The nanobody in this case covered a largely helical face of a bacterial RelE/StbE-family toxin, the mRNA interferase of a type II toxin-antitoxin system. Nonpolar side chains from the helices and a neighboring strand formed a patch there, bordered by lysines, an arginine and glutamates.

Target sequence: MWQVLFTEKSEQEIKSSIKKGDISEDDMRVISIWIKQVKKHGPESLGQNSNWNDHALDRQWSGHRASNYSFNGRIIYRVDGKKIIVKVVRITPDHDYS

Starting nanobody: EVQLVESGGGLVQPGGSLRLSCAASGFTSPLAETAWFRQAPGKEREGVSGIVPFFGYTYYADSVKGRFTISSDNAKNTVYLQMNSLRPEDTAVYYCARVEDFVGGPLSPEEYDYWGKGTLVTVSS

Predicted starting complex, target first:
């Protein structure tokens, strides 16, 4: 069984983004589906659905991966044993996160 | 399994306030959504308000916006509905309902898996 953990920072980011309208009700549903998918089938299962666009990150995010919950919205996470640690959930540009 | 117990109903005068509680027990998902519904005699059950604590997300029916406030105490696994400026048309049996994975609005009773038995709120002189 896989655990999905959110850092305190990512939890606050989710709540803030919802208040700002950056995460819609539909986005919340997609994020919920993502959580259920990785809990039940693990992070490798994300590669079986191209809509996640799940891929490894490099540079400052080396060792992390990203999935899309919307056109511009990303979940950035790392895998640590049977734990998935979500560090970022927000709308980001197609490039740098600075 | 999830069990829900409502409390806090009673008789109150128009303009008064009541606070309803919905205590949950059993296994609970962090993505659970809790909603309040109400049913007046001879009417269909209607959605009042809902909350998803994980997202910090709340919503309200138009008829109660500005008067009712939904909140949660995650440590106690309890959801509250603070009802202010009560009107006779708020008279109903209030039910809390829960689904273990977020569905969001609209407030449709068929989307919820678990229901409490209800608590009666009467707003009358």
């Amino acid at each position: 069984m896989w655990q999905v953990l959110f850092t305190e920072k990512s939890e606050q980011e989710i709540k803030s983004s919802i208040k700002k309208g950056d995460i819609s009700e539909d986005d919340m549903r997609v994020i919920s589906i993502w959580i259920k998918q990785v809990k039940k089938h693990g992070p490798e299962s994300l590669g079986q659905n191209s809509n996640w666009n799940d891929h490894a990150l490099d540079r400052q995010w080396s060792g992390h991966r990203a999935s899309n919950y919307s056109f511009n919205g990303r979940i950035i996470y790392r895998v640590d044993g049977k734990k998935i640690i979500v560090k970022v959930v927000r709308i980001t540009p197609d490039h740098d996160y600075s | 399994e999830v069990q829900l117990v409502e409390s806090g109903g009673g008789l109150v005068q128009p303009g008064g306030s009541l606070r309803l509680s919905c205590a949950a027990s059993g296994f609970t998902s962090p993505l659970a959504e809790t909603a309040w519904f109400r049913q007046a005699p001879g009417k269909e059950r209607e959605g009042v308000s809902g909350i998803v604590p994980f997202f910090g997300y709340t919503y309200y029916a138009d008829s109660v916006k500005g008067r009712f406030t939904i909140s949660s105490d995650n440590a106690k696994n309890t959801v509250y509905l603070q009802m202010n400026s009560l009107r006779p048309e708020d008279t109903a049996v209030y039910y809390c309902a829960r689904v273990e994975d977020f569905v969001g609005g609209p407030l449709s009773p068929e989307e919820y898996d678990y229901w409490g038995k209800g608590t009666l709120v009467t707003v009358s002189s």

Residues are numbered sequentially along each chain, not by an antibody scheme. All structures and binding effects described here were computed, and only experiments could confirm them.

At the outset, the nanobody's CDR1 placed Leu31 against the target's Ser32 and Ile35. In CDR2, Phe54 lay on the target's Phe6, Ile14 and Ile35, Phe55 on Ile14, Ile18, Met28 and Ile31, and Tyr57 on Met28. In CDR3, Asp101 rested against the target's Lys36, Phe102 met Met28 and Arg29, and the backbone of Val103 hydrogen-bonded to Arg29. Each step altered the nanobody and was judged against the best design so far, initially the starting sequence.

The first step, Gly104→Gln in CDR3, was predicted to destabilize the complex. The glycine had only grazed the target's Arg29, and the variant could not be placed reliably on the toxin. With so little contact to lose, the cost may have lain in the loop, since glycine permits backbone angles that other residues resist.

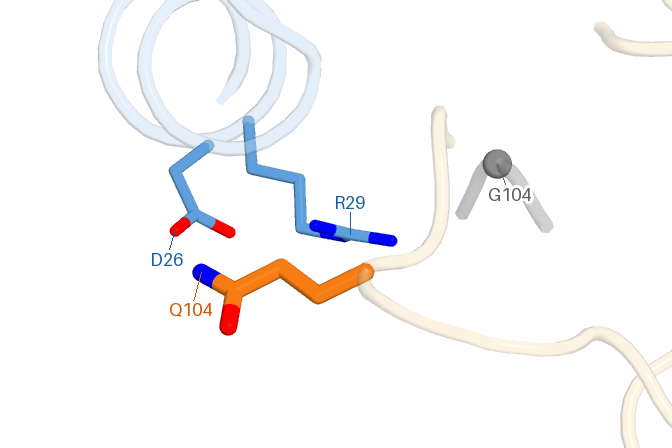
Gly104→Gln laid onto the earlier pose, with the old residue in gray, the new in orange and the target's Asp26 and Arg29 in blue. Throughout, dashed lines are the polar contacts of just the one model drawn; the description keeps to bonds found in a majority of the models.

Phe55→Tyr/Gly104→Arg was predicted to destabilize the complex severely, and no dependable binding mode emerged. Tyrosine added a hydroxyl to a ring that had sat among nonpolar target side chains, while arginine brought positive charge near the target's Arg29. Either could have been costly.

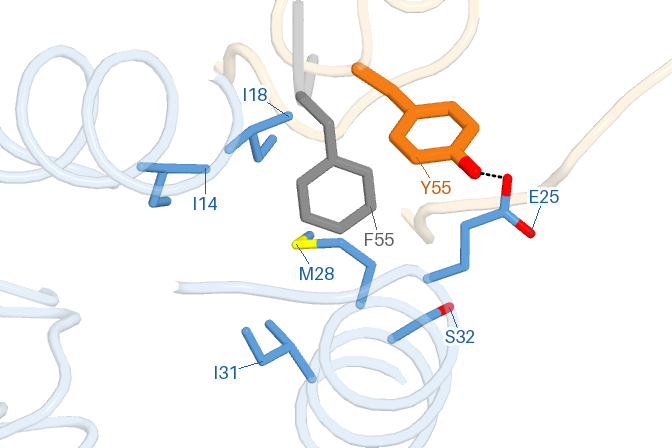
Phe55→Tyr with the target's Ile14, Ile18, Met28 and Ile31.

For Phe55→Leu/Gly105→Asn, the prediction was also strong destabilization. Leucine kept the hydrophobic character of position 55 but may have filled less of the space between the target's helices. The pose was uncertain, and the replacement of Gly105, which had brushed the target's Glu25 and Arg29, could also have contributed.

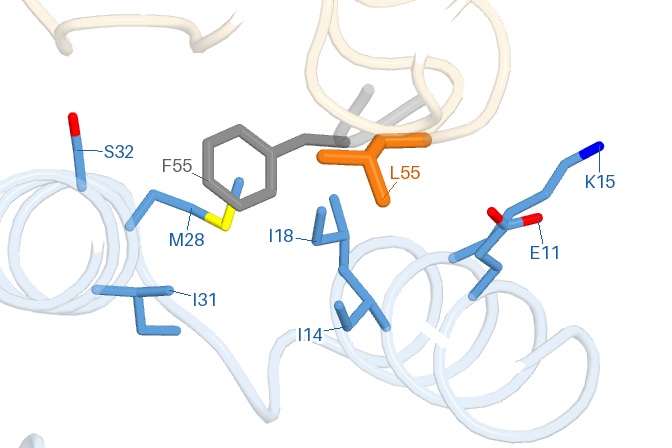
Phe55→Leu amid target residues including Ile14, Ile18, Met28 and Ile31.

Tyr57→Asn, in CDR2, was predicted to make the complex less stable. The ring had covered the target's Met28, and a short polar amide is a poor partner for methionine. Lost nonpolar packing was a reasonable inference, although the new contacts could not be established.

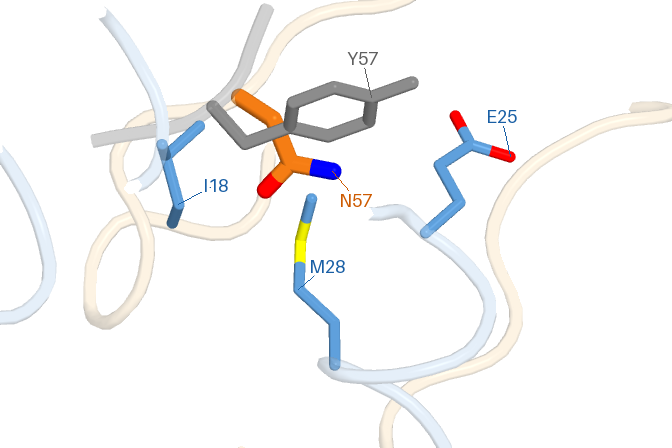
Tyr57→Asn near the target's Ile18, Glu25 and Met28.

With Phe55→Val/Gly104→Asp, the complex was predicted to be much less stable, and its geometry was unresolved. Valine probably could not span the surface that phenylalanine had covered. Aspartate might in principle have complemented the target's Arg29, but it also removed a glycine whose replacement had already been unfavorable.

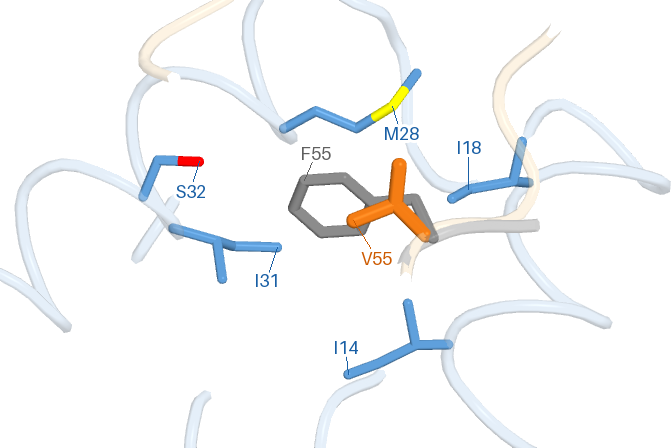
Phe55→Val laid onto the earlier pose, near the target's Ile14, Ile18, Met28 and Ile31.

Phe102→Val was predicted to destabilize the complex. The CDR3 phenylalanine had lain across the target's Met28 and Arg29, both of which can pack well against an aromatic face. No trustworthy pose was obtained, but this single substitution suggested that a small hydrophobic group was insufficient here.

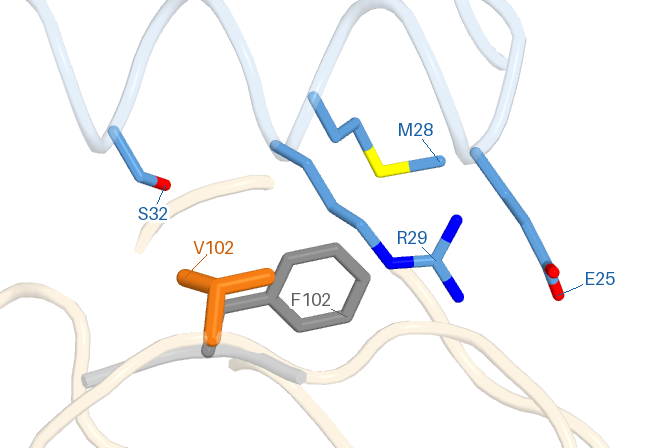
Phe102→Val laid onto the earlier pose, beside the target's Glu25, Met28, Arg29 and Ser32.

Pro53→Gln/Val103→Arg was predicted to leave stability essentially unchanged. Glutamine, like proline, made only glancing contact with the target's Lys15. Arg103 kept the hydrogen bond to the target's Arg29, as a backbone interaction can survive a change of side chain. The nanobody's Asp101 also gained a salt bridge to Lys36, without net benefit, and the starting sequence remained the best design so far.

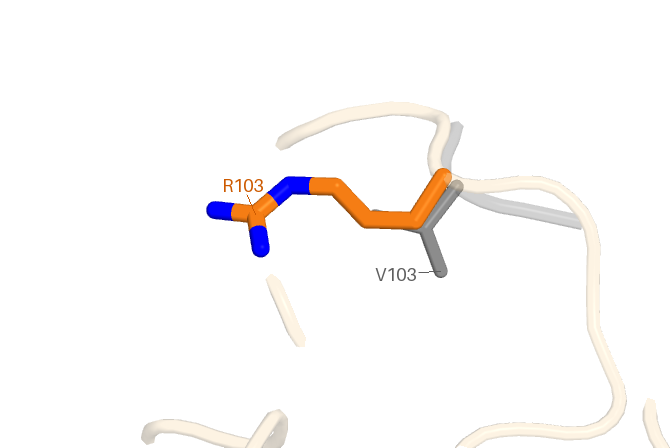
Val103→Arg, with no target residue near enough to be drawn.

Phe55→Gln/Gly105→Lys was predicted to destabilize the complex heavily, leaving no credible pose. Glutamine offered a polar amide to the target's isoleucines and methionine, and lysine added bulk and charge near its Glu25 and Arg29. Every replacement of Phe55 had fared badly, though always alongside the loss of a CDR3 glycine, so the ring's own contribution was not isolated.

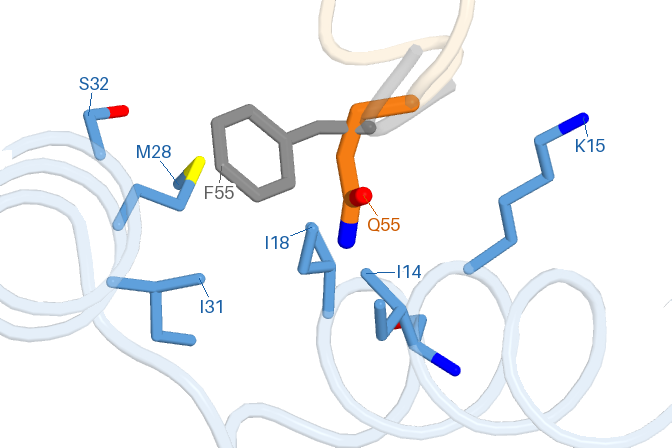
Phe55→Gln laid onto the earlier pose, near the target's Ile14, Ile18, Met28 and Ile31.

The pair Phe54→Tyr/Gly56→Tyr brought a large predicted destabilization. Position 54 had faced the target's Phe6, Ile14 and Ile35, whose side chains could not satisfy a hydroxyl, and Gly56 had just reached Lys15. Buried polarity or a crowded CDR2 could have been responsible, but the model was too uncertain to distinguish them.

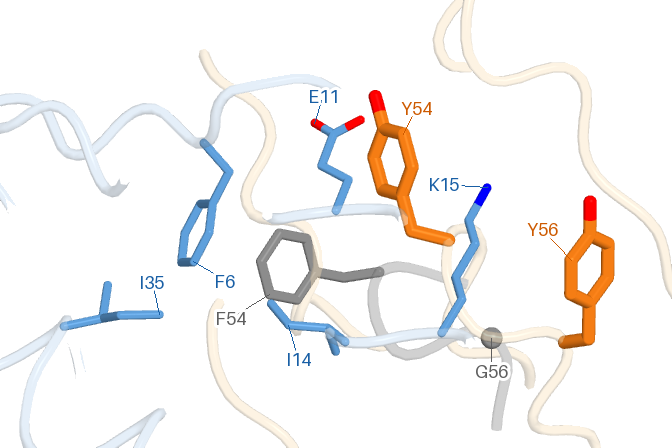
Phe54→Tyr/Gly56→Tyr with the target's Phe6, Glu11, Ile14, Lys15 and Ile35.

Gly56→Asn/Phe102→Arg was predicted to destabilize the complex, again without a well-defined pose. Arginine replaced the ring that had rested on the target's Met28 and Arg29, possibly trading packing for charge repulsion. The effect of the asparagine in CDR2 could not be separated out.

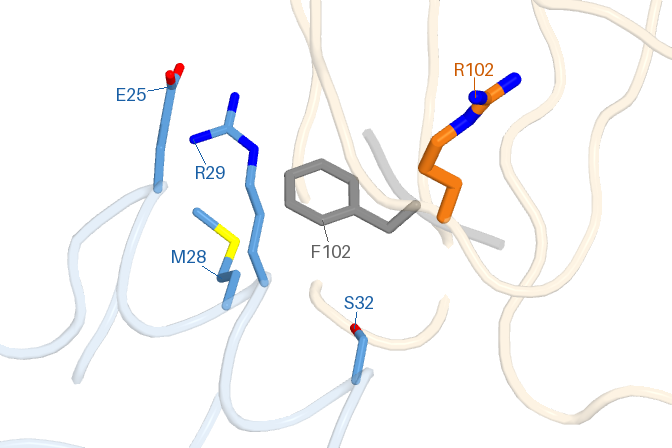
Phe102→Arg near the target's Glu25, Met28, Arg29 and Ser32.

Val103→Trp lowered the predicted stability of the complex. Valine had bonded to the target's Arg29 through its backbone, and the variant's contacts were indeterminate. Since the long but flexible arginine had been tolerated, the rigid bulk of the indole may have disturbed the loop.

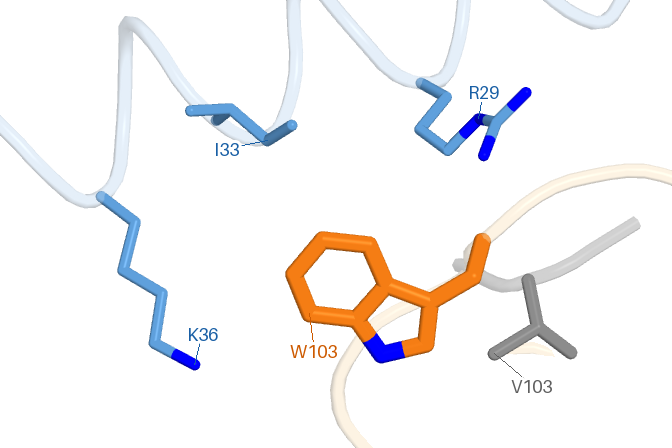
Val103→Trp with the target's Arg29, Ile33 and Lys36.

Tyr57→Ser was predicted to destabilize the complex sharply, and the nanobody found no convincing placement. Serine offered even less surface than asparagine to the target's Met28. The two single substitutions together suggested that position 57 needed a sizeable nonpolar surface.

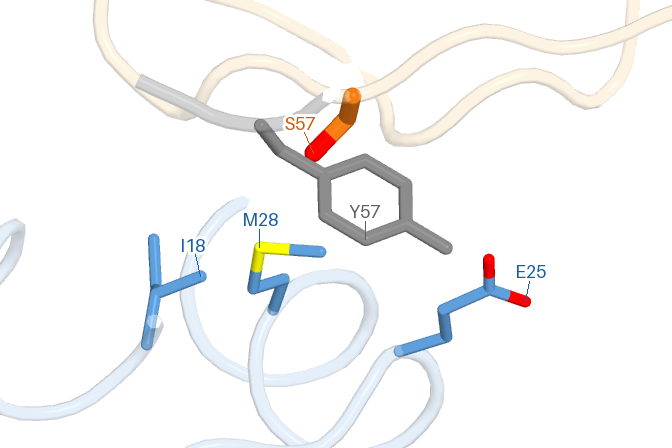
Tyr57→Ser near the target's Ile18, Glu25 and Met28.

For Tyr57→Asp/Phe102→Leu, the predicted destabilization was likewise large. Both rings that had flanked the target's Met28 were removed together, and aspartate would have brought negative charge toward its Glu25. The pose remained doubtful, and the step did not show whether leucine alone could serve at 102.

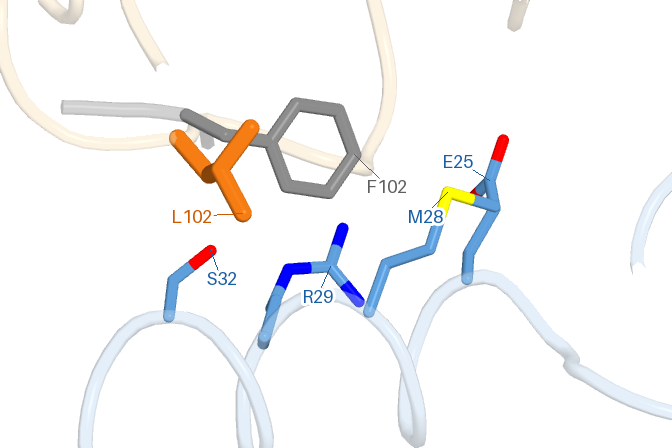
Phe102→Leu laid onto the earlier pose, beside the target's Glu25, Met28, Arg29 and Ser32.

Val103→Glu/Gly105→Asn was predicted to destabilize the complex. The original residues had contributed the backbone bond to the target's Arg29 and slight contact with Glu25 and Arg29. Without a reliable structure for the variant, the contacts offered no explanation, although another lost glycine may have mattered.

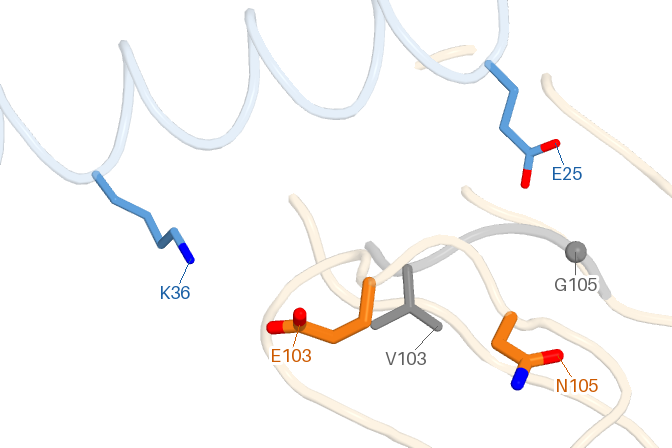
Val103→Glu/Gly105→Asn with the target's Glu25 and Lys36.

Tyr57→Leu/Asp101→Glu was predicted to stabilize the complex. Leucine preserved the packing on the target's Met28, showing that this contact did not require a ring. Glutamate, one methylene longer than aspartate, turned simple contact with the target's Lys36 into a salt bridge. Both changes were chemically sensible, but neither could be credited alone. The pair was carried forward as the best design so far.

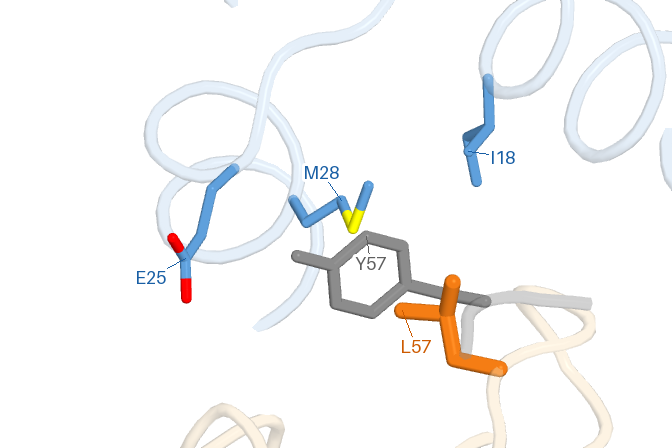
Tyr57→Leu near the target's Ile18, Glu25 and Met28.

Phe54→Leu was predicted to stabilize the complex further and was retained. Leucine still packed on the target's Phe6 and Ile14 but no longer reached Ile35, while the nanobody's Phe55 regained the contact with Ile31 seen at the start. The smaller side chain may have let its neighbor settle more closely, making fit more important than size.

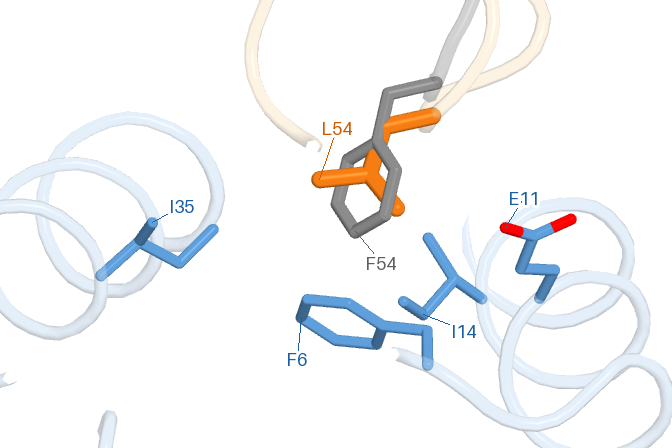
Phe54→Leu with the target's Phe6, Glu11, Ile14 and Ile35.

With Thr34→Ile/Val103→Ile, the complex was predicted to become more stable, and both substitutions were kept. Position 34, in CDR1, had no persistent target contact before or after, and Ile103 only skimmed Arg29, as valine by then did. Elsewhere, the nanobody's Leu31 gained packing on the target's Lys36, while its Thr28 lost a hydrogen bond to Lys39. These contacts did not clearly account for the gain, which may have come indirectly from better-supported loops.

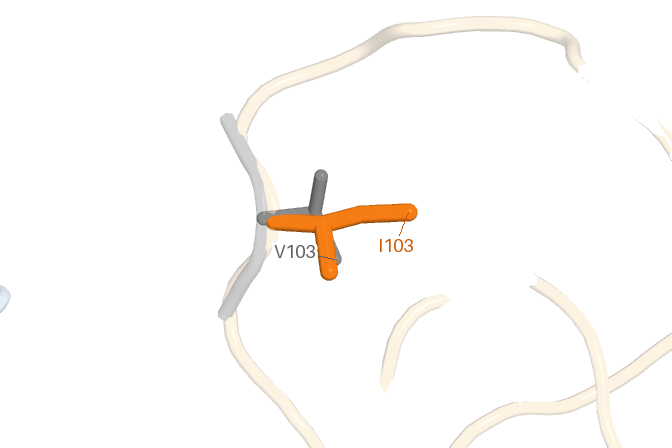
Val103→Ile, with no target residue lying within drawing range.

Leu31→Ser/Phe102→Ile was predicted to destabilize the complex greatly. Leu31 had packed on the target's Ser32, Ile35 and Lys36, whereas serine reached only Ile35. Phe102 had covered Glu25, Met28 and Arg29 and made a backbone hydrogen bond to Arg29, whereas isoleucine merely brushed Ser32. Two loops thus lost much of their hold on the same stretch of helix, which probably explained the size of the effect.

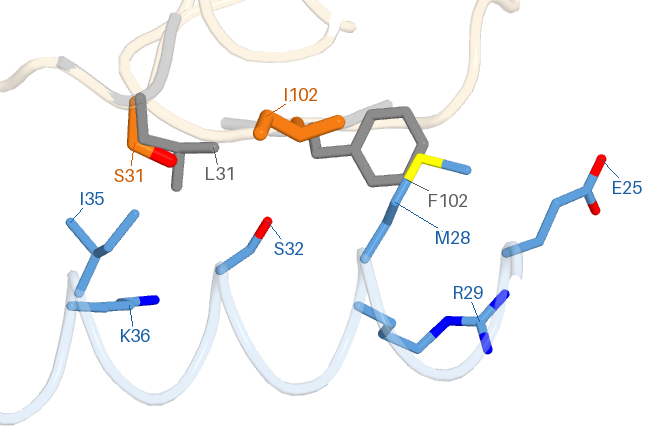
Leu31→Ser/Phe102→Ile with the target's Glu25, Met28, Arg29, Ser32, Ile35 and Lys36.

Leu31→Met/Leu57→Phe was predicted to destabilize the complex. Methionine kept the target's Ser32 and Ile35 but lost Lys36. Phenylalanine added Glu25 to the Met28 contact, and the nanobody's Ile103 gained a backbone hydrogen bond to Arg29. The added contacts evidently did not compensate, perhaps because flexible methionine fitted less snugly or the ring crowded a carboxylate.

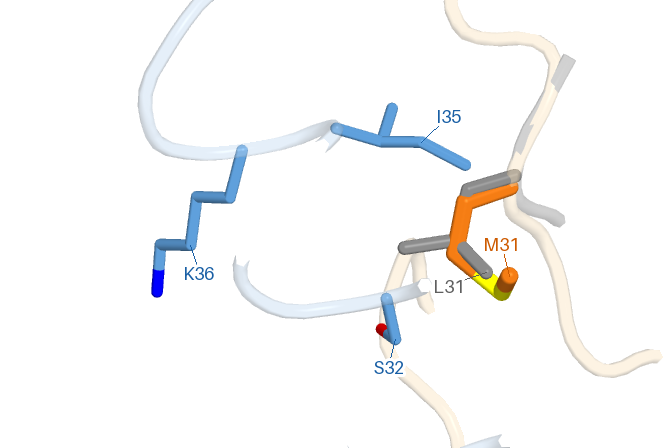
Leu31→Met beside the target's Ser32, Ile35 and Lys36.

The best design overall carried Thr34→Ile/Phe54→Leu/Tyr57→Leu/Asp101→Glu/Val103→Ile. It was predicted to form a far more stable complex than the starting nanobody, with a confidently modelled interface.

Final nanobody: EVQLVESGGGLVQPGGSLRLSCAASGFTSPLAEIAWFRQAPGKEREGVSGIVPLFGLTYYADSVKGRFTISSDNAKNTVYLQMNSLRPEDTAVYYCARVEEFIGGPLSPEEYDYWGKGTLVTVSS

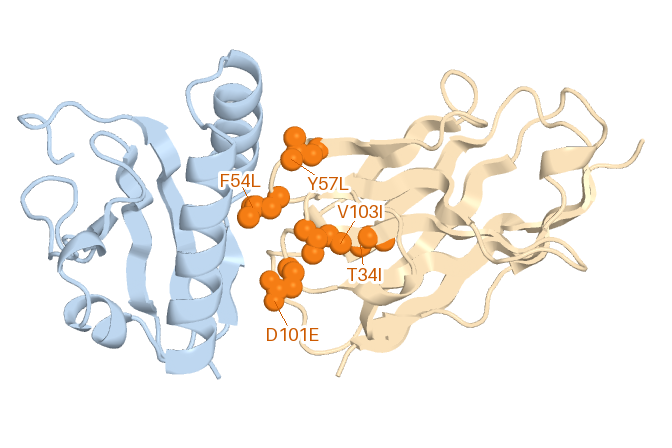
The final complex, with the target in pale blue, the nanobody in pale orange and the substituted side chains as orange spheres.

On this surface, the predictions favored a well-fitted hydrophobic center. The binder's Leu54 covered the target's Phe6 and Ile14, Phe55 met Ile14, Ile18, Met28 and Ile31, and Leu31 lay along Ser32, Ile35 and Lys36. The target's Met28 was also flanked by nonpolar Leu57 and aromatic Phe102, the latter engaging Arg29 as well. At the rim, the binder's Glu100 and Glu101 formed salt bridges with Lys39 and Lys36, respectively, and framework Asn74 hydrogen-bonded to Glu11. The binder's Phe27, Ser29 and Pro30 extended the packing to the target's N-terminal segment and Lys39. Of these rim positions, only 101 was varied.

The predictions therefore favored keeping phenylalanine at 55 and 102, leucine at 31, 54 and 57, and acidic side chains opposite the lysines. They disfavored short polar residues at 57, valine at 102, tryptophan at 103 and glutamine at 104. Replacing the glycines at 56 and 105 also looked unpromising, although that evidence, like the evidence for positions 31 and 55, came only from paired substitutions.